# Mutating a nanobody against SdhE

A phenylalanine sits on a helix of the target, FAD assembly factor SdhE from Flavihumibacter solisilvae, in a site that mixes hydrophobic side chains with several aspartates. The binder is a nanobody of 122 residues. All structures and binding changes here are computed predictions, and none is an experimental observation.

Target sequence: MDSNKQKIKDIMGYCTISPRMVTILERFFLKIARDEEIKELDDWMHECLEHDQLFDLMIDENRDGSLSAIIPMLRKIANRQAGTESRAKKIMRLLFGENS

Starting nanobody: QVQLQESGGGLVQAGGSLRLSCAASGNTSSIKAMGWYRQAPGKEREFVAGIYSRGFTIYADSVKGRFTISRDNAKNTVYLQMNSLKPEDTAVYYCAVFSGLLVRRPGAVDYWGQGTQVTVSS

Structure prediction before any mutation:
């Protein structure tokens, strides 16, 4: 369903996801996640409303057989976000390096 | 607070079927998952099946293909259809409610039902 893909993209404009968390989500829906990974996912899901909404949408996509298209999209977003965060950290060190 | 009302247990011959029900009431807005555990005499409680609020299901290996968990979201009720019952399935079955995702750990259960006896005779 194209509308859920767009909803996921819209949510990801307001929050971040790490590449590790995408892996945990994939393992969770494949039913191979370890208890420690599920605990980490649970903590992440409760961090904010957007993470909880994303999880619910992924359940819907899994039920509809569409999750295989969603995981690569999330991984691409996560990788892009990780690169942007690294640049932001570099800028913050330049701006505030004297006080650390 | 969540109250759980279980029903459907009983005595059945091997190969038979039973359907357990568990209705949740009270403050149910935080429920992420519901499920079933069971405890045979002299054993620890073990996970049987779980269902997340939007329908994703997980089963213990020992019941896959024989048991089906389902839910009626309008009634906050979860069901366990148990087919092809074996004497090894004899236990007290407990409804469980979770505010998180770790359904396979009994320590993560937020509320337990009172339990309903299932006895499978050979």
């Amino acid at each position: 369903m194209d509308s859920n893909k767009q909803k996921i993209k819209d949510i990801m404009g307001y929050c971040t996801i790490s590449p590790r968390m995408v892996t945990i989500l994939e393992r969770f829906f494949l039913k191979i996640a370890r208890d420690e990974e599920i605990k980490e996912l649970d903590d992440w899901m409760h961090e904010c409303l957007e993470h909880d909404q994303l999880f619910d949408l992924m359940i819907d996509e899994n039920r509809d057989g569409s999750l295989s298209a969603i995981i690569p999209m999330l991984r691409k977003i996560a990788n892009r976000q990780a690169g942007t965060e690294s640049r932001a950290k570099k800028i913050m060190r330049l701006l505030f390096g004297e006080n650390s | 607070q969540v109250q759980l009302q279980e029903s459907g247990g009983g005595l059945v011959q091997a190969g038979g079927s039973l359907r357990l029900s568990c209705a949740a009431s009270g403050n149910t807005s935080s429920i992420k998952a519901m499920g079933w555990y069971r405890q045979a005499p002299g054993k620890e409680r073990e996970f049987v099946a779980g269902i997340y609020s939007r329908g994703f299901t997980i089963y213990a290996d020992s019941v896959k293909g024989r048991f089906t968990i389902s839910r009626d979201n309008a009634k906050n009720t979860v069901y366990l259809q148990m087919n092809s019952l074996k004497p090894e399935d004899t236990a007290v079955y407990y409804c469980a409610v979770f505010s998180g995702l770790l359904v396979r750990r009994p320590g993560a259960v937020d509320y337990w039902g009172q339990g309903t006896q299932v006895t499978v005779s050979s």

Residues are numbered sequentially along each chain, without an antibody numbering scheme. Each variant is made from, and compared with, the reference: the best design so far, initially the starting nanobody.

## The CDR2 loop

What follows from mutating Y to S at position 52 of the binder?

Result: The mutation is expected to reduce affinity sharply. In the reference, Y52 rests against target F28, whereas the serine variant cannot be placed on the target with confidence. Serine is small and polar, so it probably leaves the F28 ring without a hydrophobic partner.

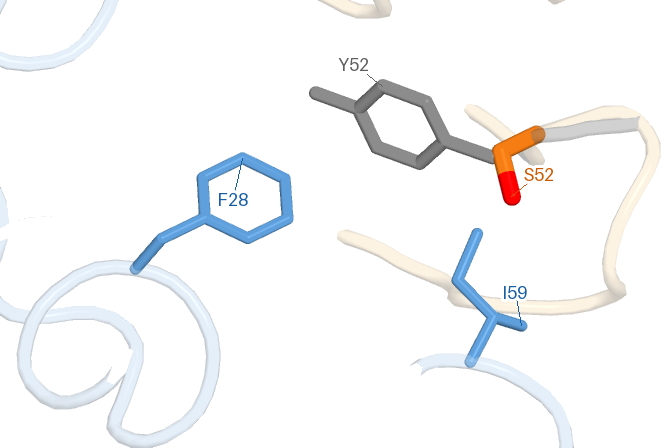
Y to S at position 52 near target F28 and I59, with the variant laid onto the reference pose, the old side chain gray, the new one orange and target residues blue. Dashes in these pictures mark polar contacts in a single prediction; some don't hold up in repeat predictions, and the text doesn't count them.

How does R to T at position 54 compare?

Result: Affinity is expected to fall. Binder R54 lies along target D56 and I59, forms a salt bridge with D60 and makes a backbone hydrogen bond to R63. No reliable pose emerges with threonine, which is uncharged and presumably too short to span this acidic stretch.

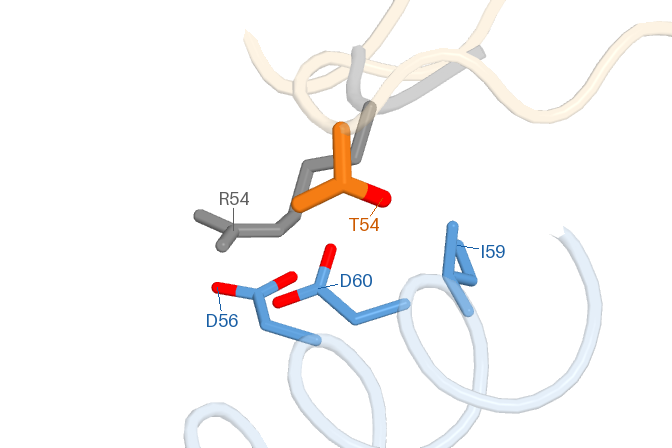
R to T at position 54, with target D56, I59 and D60.

## The CDR3 leucines

What is the effect of L to F at position 102?

Result: This variant is expected to reduce affinity. Binder L102 sits against D35 and I38 on a target helix, and with phenylalanine the binding arrangement becomes uncertain. Both side chains are hydrophobic, which suggests that the broad, rigid ring is the wrong shape for this spot.

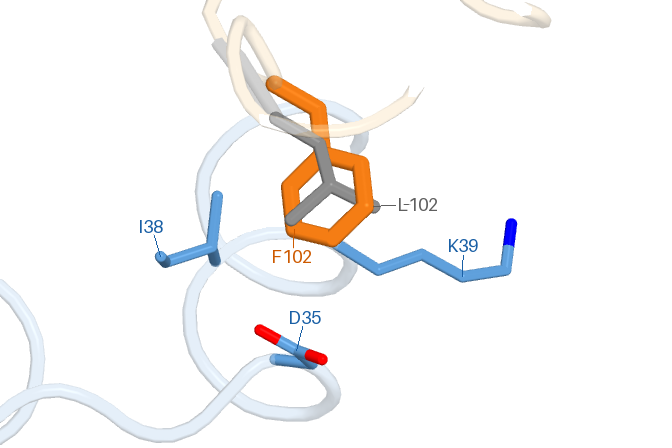
L to F at position 102, with target D35, I38 and K39.

And L to R at position 102?

Result: A reduction in affinity is expected, and the variant has no dependable pose. Arginine could in principle pair with target D35, but binder R105 already does so in the reference. The long, charged side chain is likely a poor substitute for leucine against target I38.

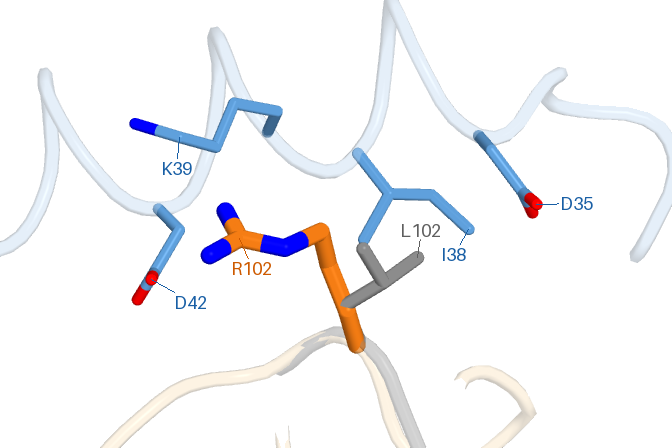
L to R at position 102, overlaid on the reference pose, with target D35, I38, K39 and D42.

What does L to P at position 102 do?

Result: It is expected to reduce affinity greatly. The complex can no longer be modelled with confidence. Proline has less reach than leucine toward target D35 and I38, and its ring restricts the backbone, so it may also distort CDR3.

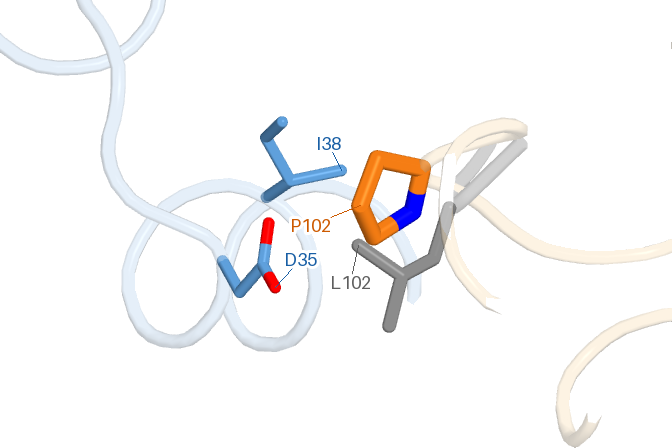
L to P at position 102, superimposed on the reference pose, with target D35 and I38.

Next door, how does L to M at position 101 fare?

Result: A large loss of affinity is expected. Binder L101 nestles among target L41, D42, M45 and F55, a mostly hydrophobic pocket, and the methionine variant finds no convincing pose. An unbranched, flexible chain may fill the pocket less well, although the contacts do not explain so large an effect from so mild a substitution.

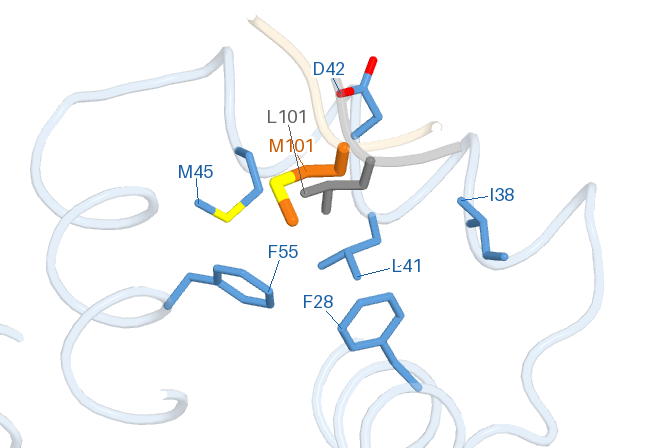
L to M at position 101, with target F28, I38, L41, D42, M45 and F55.

## Around target F28 and F55

What happens with F to L at position 56, in CDR2?

Result: The mutation is expected to reduce affinity markedly. Binder F56 lies against target F28, F29, K31 and N62, while the leucine variant's placement is unresolved. Leucine keeps the hydrophobic character but lacks the flat aromatic face, which probably suits the two target phenylalanines.

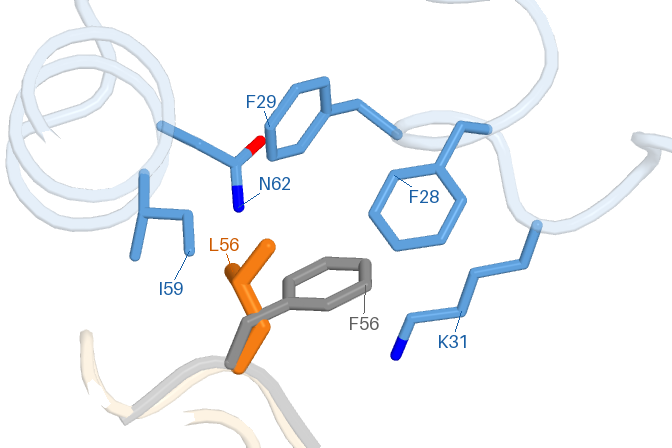
F to L at position 56, laid onto the reference pose, with target F28, F29, K31, I59 and N62.

What about Y to R at position 52?

Result: Affinity is expected to drop steeply. The tyrosine's contact with target F28 gives way to a complex with no trustworthy pose. Arginine is large, so bulk alone seems insufficient. Together with the serine variant, this suggests a need for nonpolar surface against F28.

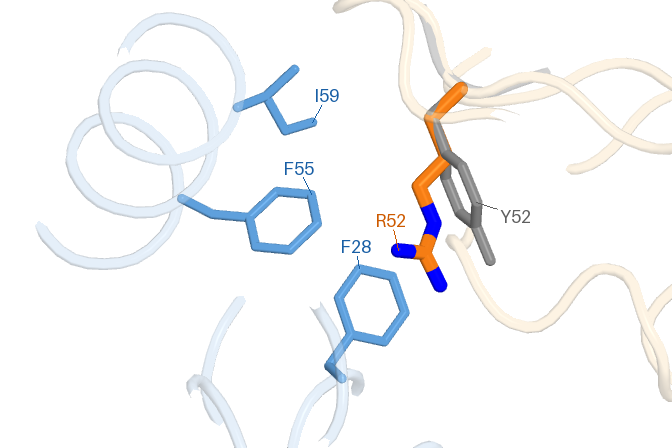
Y to R at position 52, overlaid on the reference pose, with target F28, F55 and I59.

How does the binder respond to L to V at position 101?

Result: Valine is expected to reduce affinity, and its pose is uncertain. It is branched and hydrophobic like leucine but one carbon shorter, so it may not reach as far into the pocket lined by target L41, M45 and F55.

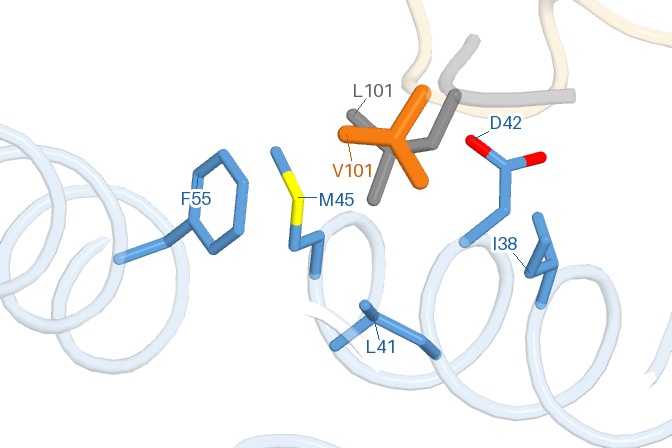
L to V at position 101, with target I38, L41, D42, M45 and F55.

And to L to K at position 101?

Result: Lower affinity is expected here too, again without a reliable pose. Although target D42 is nearby, lysine would bring a charge into largely nonpolar surroundings. With methionine and valine also losing ground, the pocket appears to select for leucine's shape as well as its chemistry.

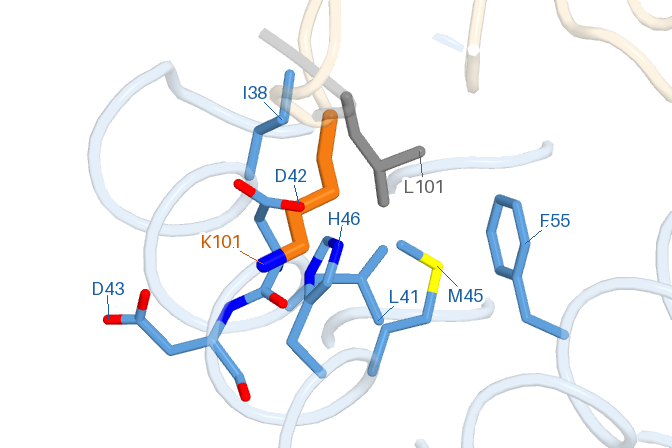
L to K at position 101, superimposed on the reference pose, with target I38, L41, D42, D43, M45, H46 and F55.

What comes of Y to M at position 52?

Result: Affinity is expected to stay about the same. Binder M52 rests on target F28, as the tyrosine does. Set beside serine and arginine, this implies that a sizeable, mostly nonpolar side chain is enough and an aromatic ring is optional. With no clear gain, the reference keeps Y52.

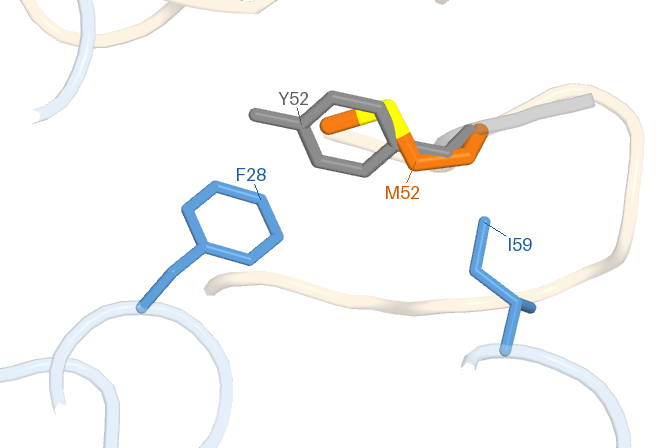
Y to M at position 52, with target F28 and I59.

## Along CDR2 and CDR3

What is the effect of S to R at position 99, in CDR3?

Result: This mutation is expected to enhance affinity, and the variant becomes the reference. Binder S99 makes a backbone hydrogen bond to target H46, whereas R99 only grazes that residue, so the contacts do not account for the gain. An added positive charge might suit the acidic site at a distance, but no new salt bridge appears.

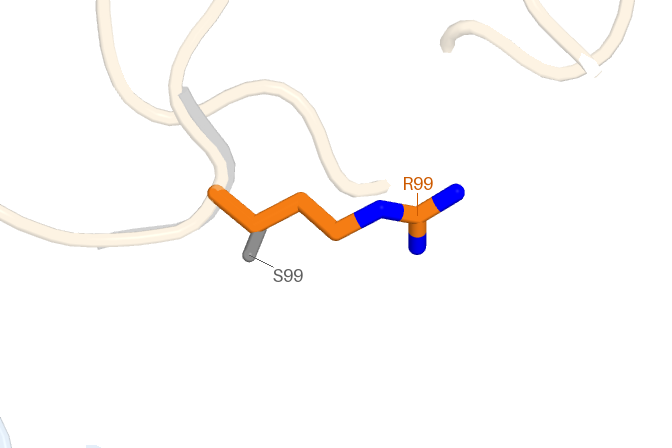
S to R at position 99, with no target residue close enough to be drawn.

With R99 in place, how does S to P at position 53 fare?

Result: It is expected to reduce affinity severely. Binder S53 only brushes target D56, yet the proline variant cannot be confidently positioned. Proline removes a backbone hydrogen-bond donor and limits the loop's conformations, so it may displace the binder's neighbouring Y52, R54 and F56.

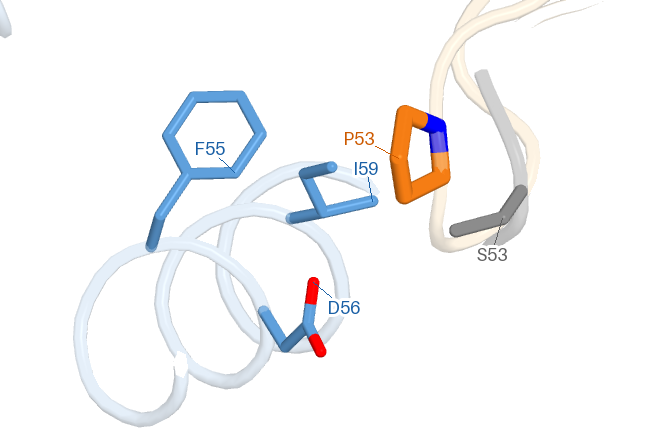
S to P at position 53, laid onto the reference pose, with target F55, D56 and I59.

What does L to Y at position 102 do?

Result: A major reduction in affinity is expected. Leucine's contacts with target D35 and I38 are replaced by no well-defined pose. Tyrosine adds a hydroxyl to a ring that may already fit badly. All four substitutions here are consistent with a preference for a medium-sized aliphatic side chain on an unconstrained backbone.

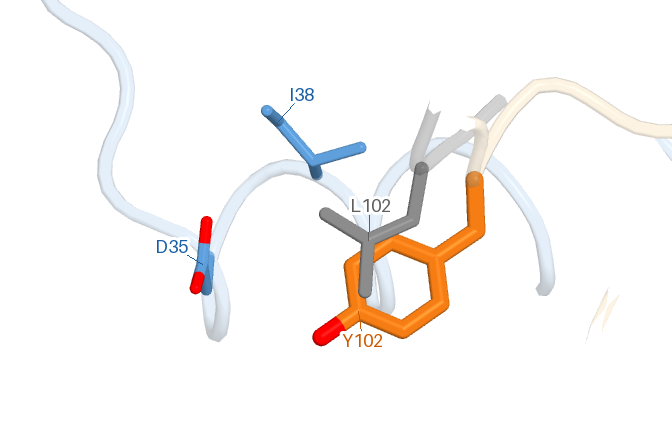
L to Y at position 102, with target D35 and I38.

What follows from G to D at position 55, in CDR2?

Result: The mutation is expected to enhance affinity greatly, and this variant, which retains R99, becomes the reference. Binder G55 has only a glancing contact with target I59, whereas D55 makes a backbone hydrogen bond to K31, in a target loop.

Other contacts move as well. Binder L102 gains contact with target K39 and D42, while binder R54 loses its packing against D56 and I59 and its salt bridge with D60. The benefit may therefore come from a reseating of the nanobody as much as from the new bond. Aspartate's charge could suit the nearby lysine, but no salt bridge is modelled.

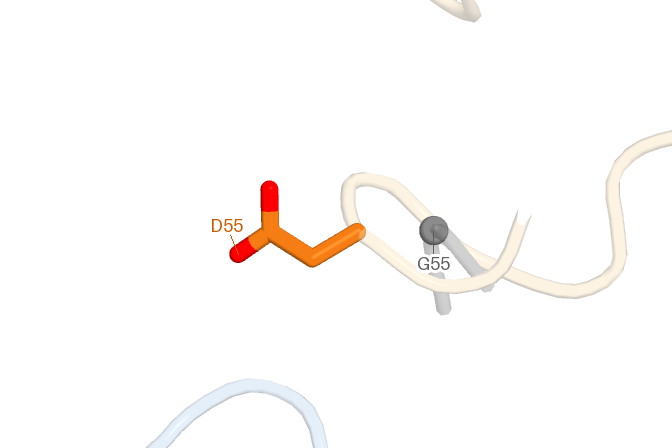
G to D at position 55, with the old binder laid onto the new pose and no target residue close enough to be drawn.

How does G to S at position 100, in CDR3, compare?

Result: Little change in affinity is expected. Binder G100 lightly touches target D42, M45 and H46, and S100 lightly touches just D42 and H46. There seems to be room for a small side chain, but it adds no substantial interaction, and the reference keeps glycine.

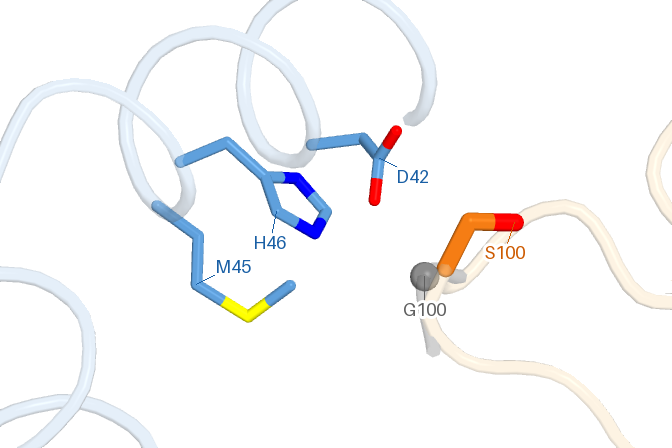
G to S at position 100, with target D42, M45 and H46.

## The assembled interface

The best design carries two mutations, S to R at position 99 and G to D at position 55. It is expected to bind far more strongly than the starting nanobody, and its interface is modelled with confidence.

Final nanobody: QVQLQESGGGLVQAGGSLRLSCAASGNTSSIKAMGWYRQAPGKEREFVAGIYSRDFTIYADSVKGRFTISRDNAKNTVYLQMNSLKPEDTAVYYCAVFRGLLVRRPGAVDYWGQGTQVTVSS

In this complex, binder R99 makes a backbone hydrogen bond to target H46, and binder L101 makes one to D42. Binder K32, in CDR1, still lies against target M45 and forms salt bridges with D52 and D56. One possible liability is framework K75, which sits near the like-charged target R63.

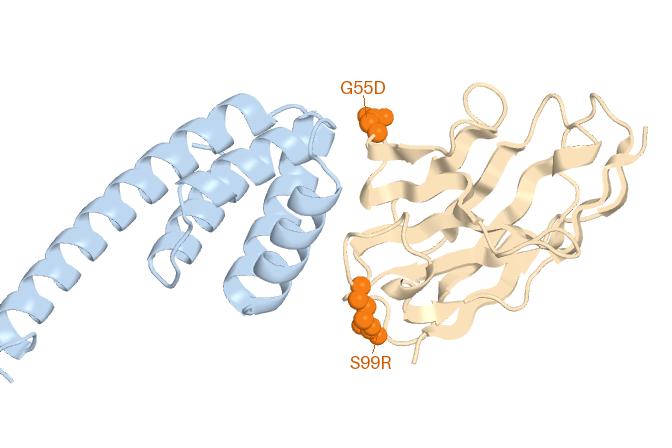
The whole final complex, with the target pale blue, the binder pale orange and the side chains that differ from the start as orange spheres.

## What this target wants

The predictions favor hydrophobic contacts of particular shapes. In CDR3, that means leucine at position 101 for the pocket of target L41, M45 and F55, and leucine at 102 against I38, K39 and D42. In CDR2, it means phenylalanine at 56 against target F28 and F29, and a sizeable, mostly nonpolar residue at 52, either tyrosine or methionine, against F28.

Around these, they favor aspartate at binder position 55, beside target K31, and arginine at 99, while 100 accepts glycine or serine. Binder K32 complements two target aspartates, though it is never varied. Arginine is preferred to threonine at 54, but that comparison precedes the shift in its contacts.

The predictions argue against proline at 53 or 102, aromatic rings at 102, positive charge at 52, 101 or 102, and serine at 52. They also disfavor seemingly conservative swaps: methionine or valine at 101, and leucine at 56.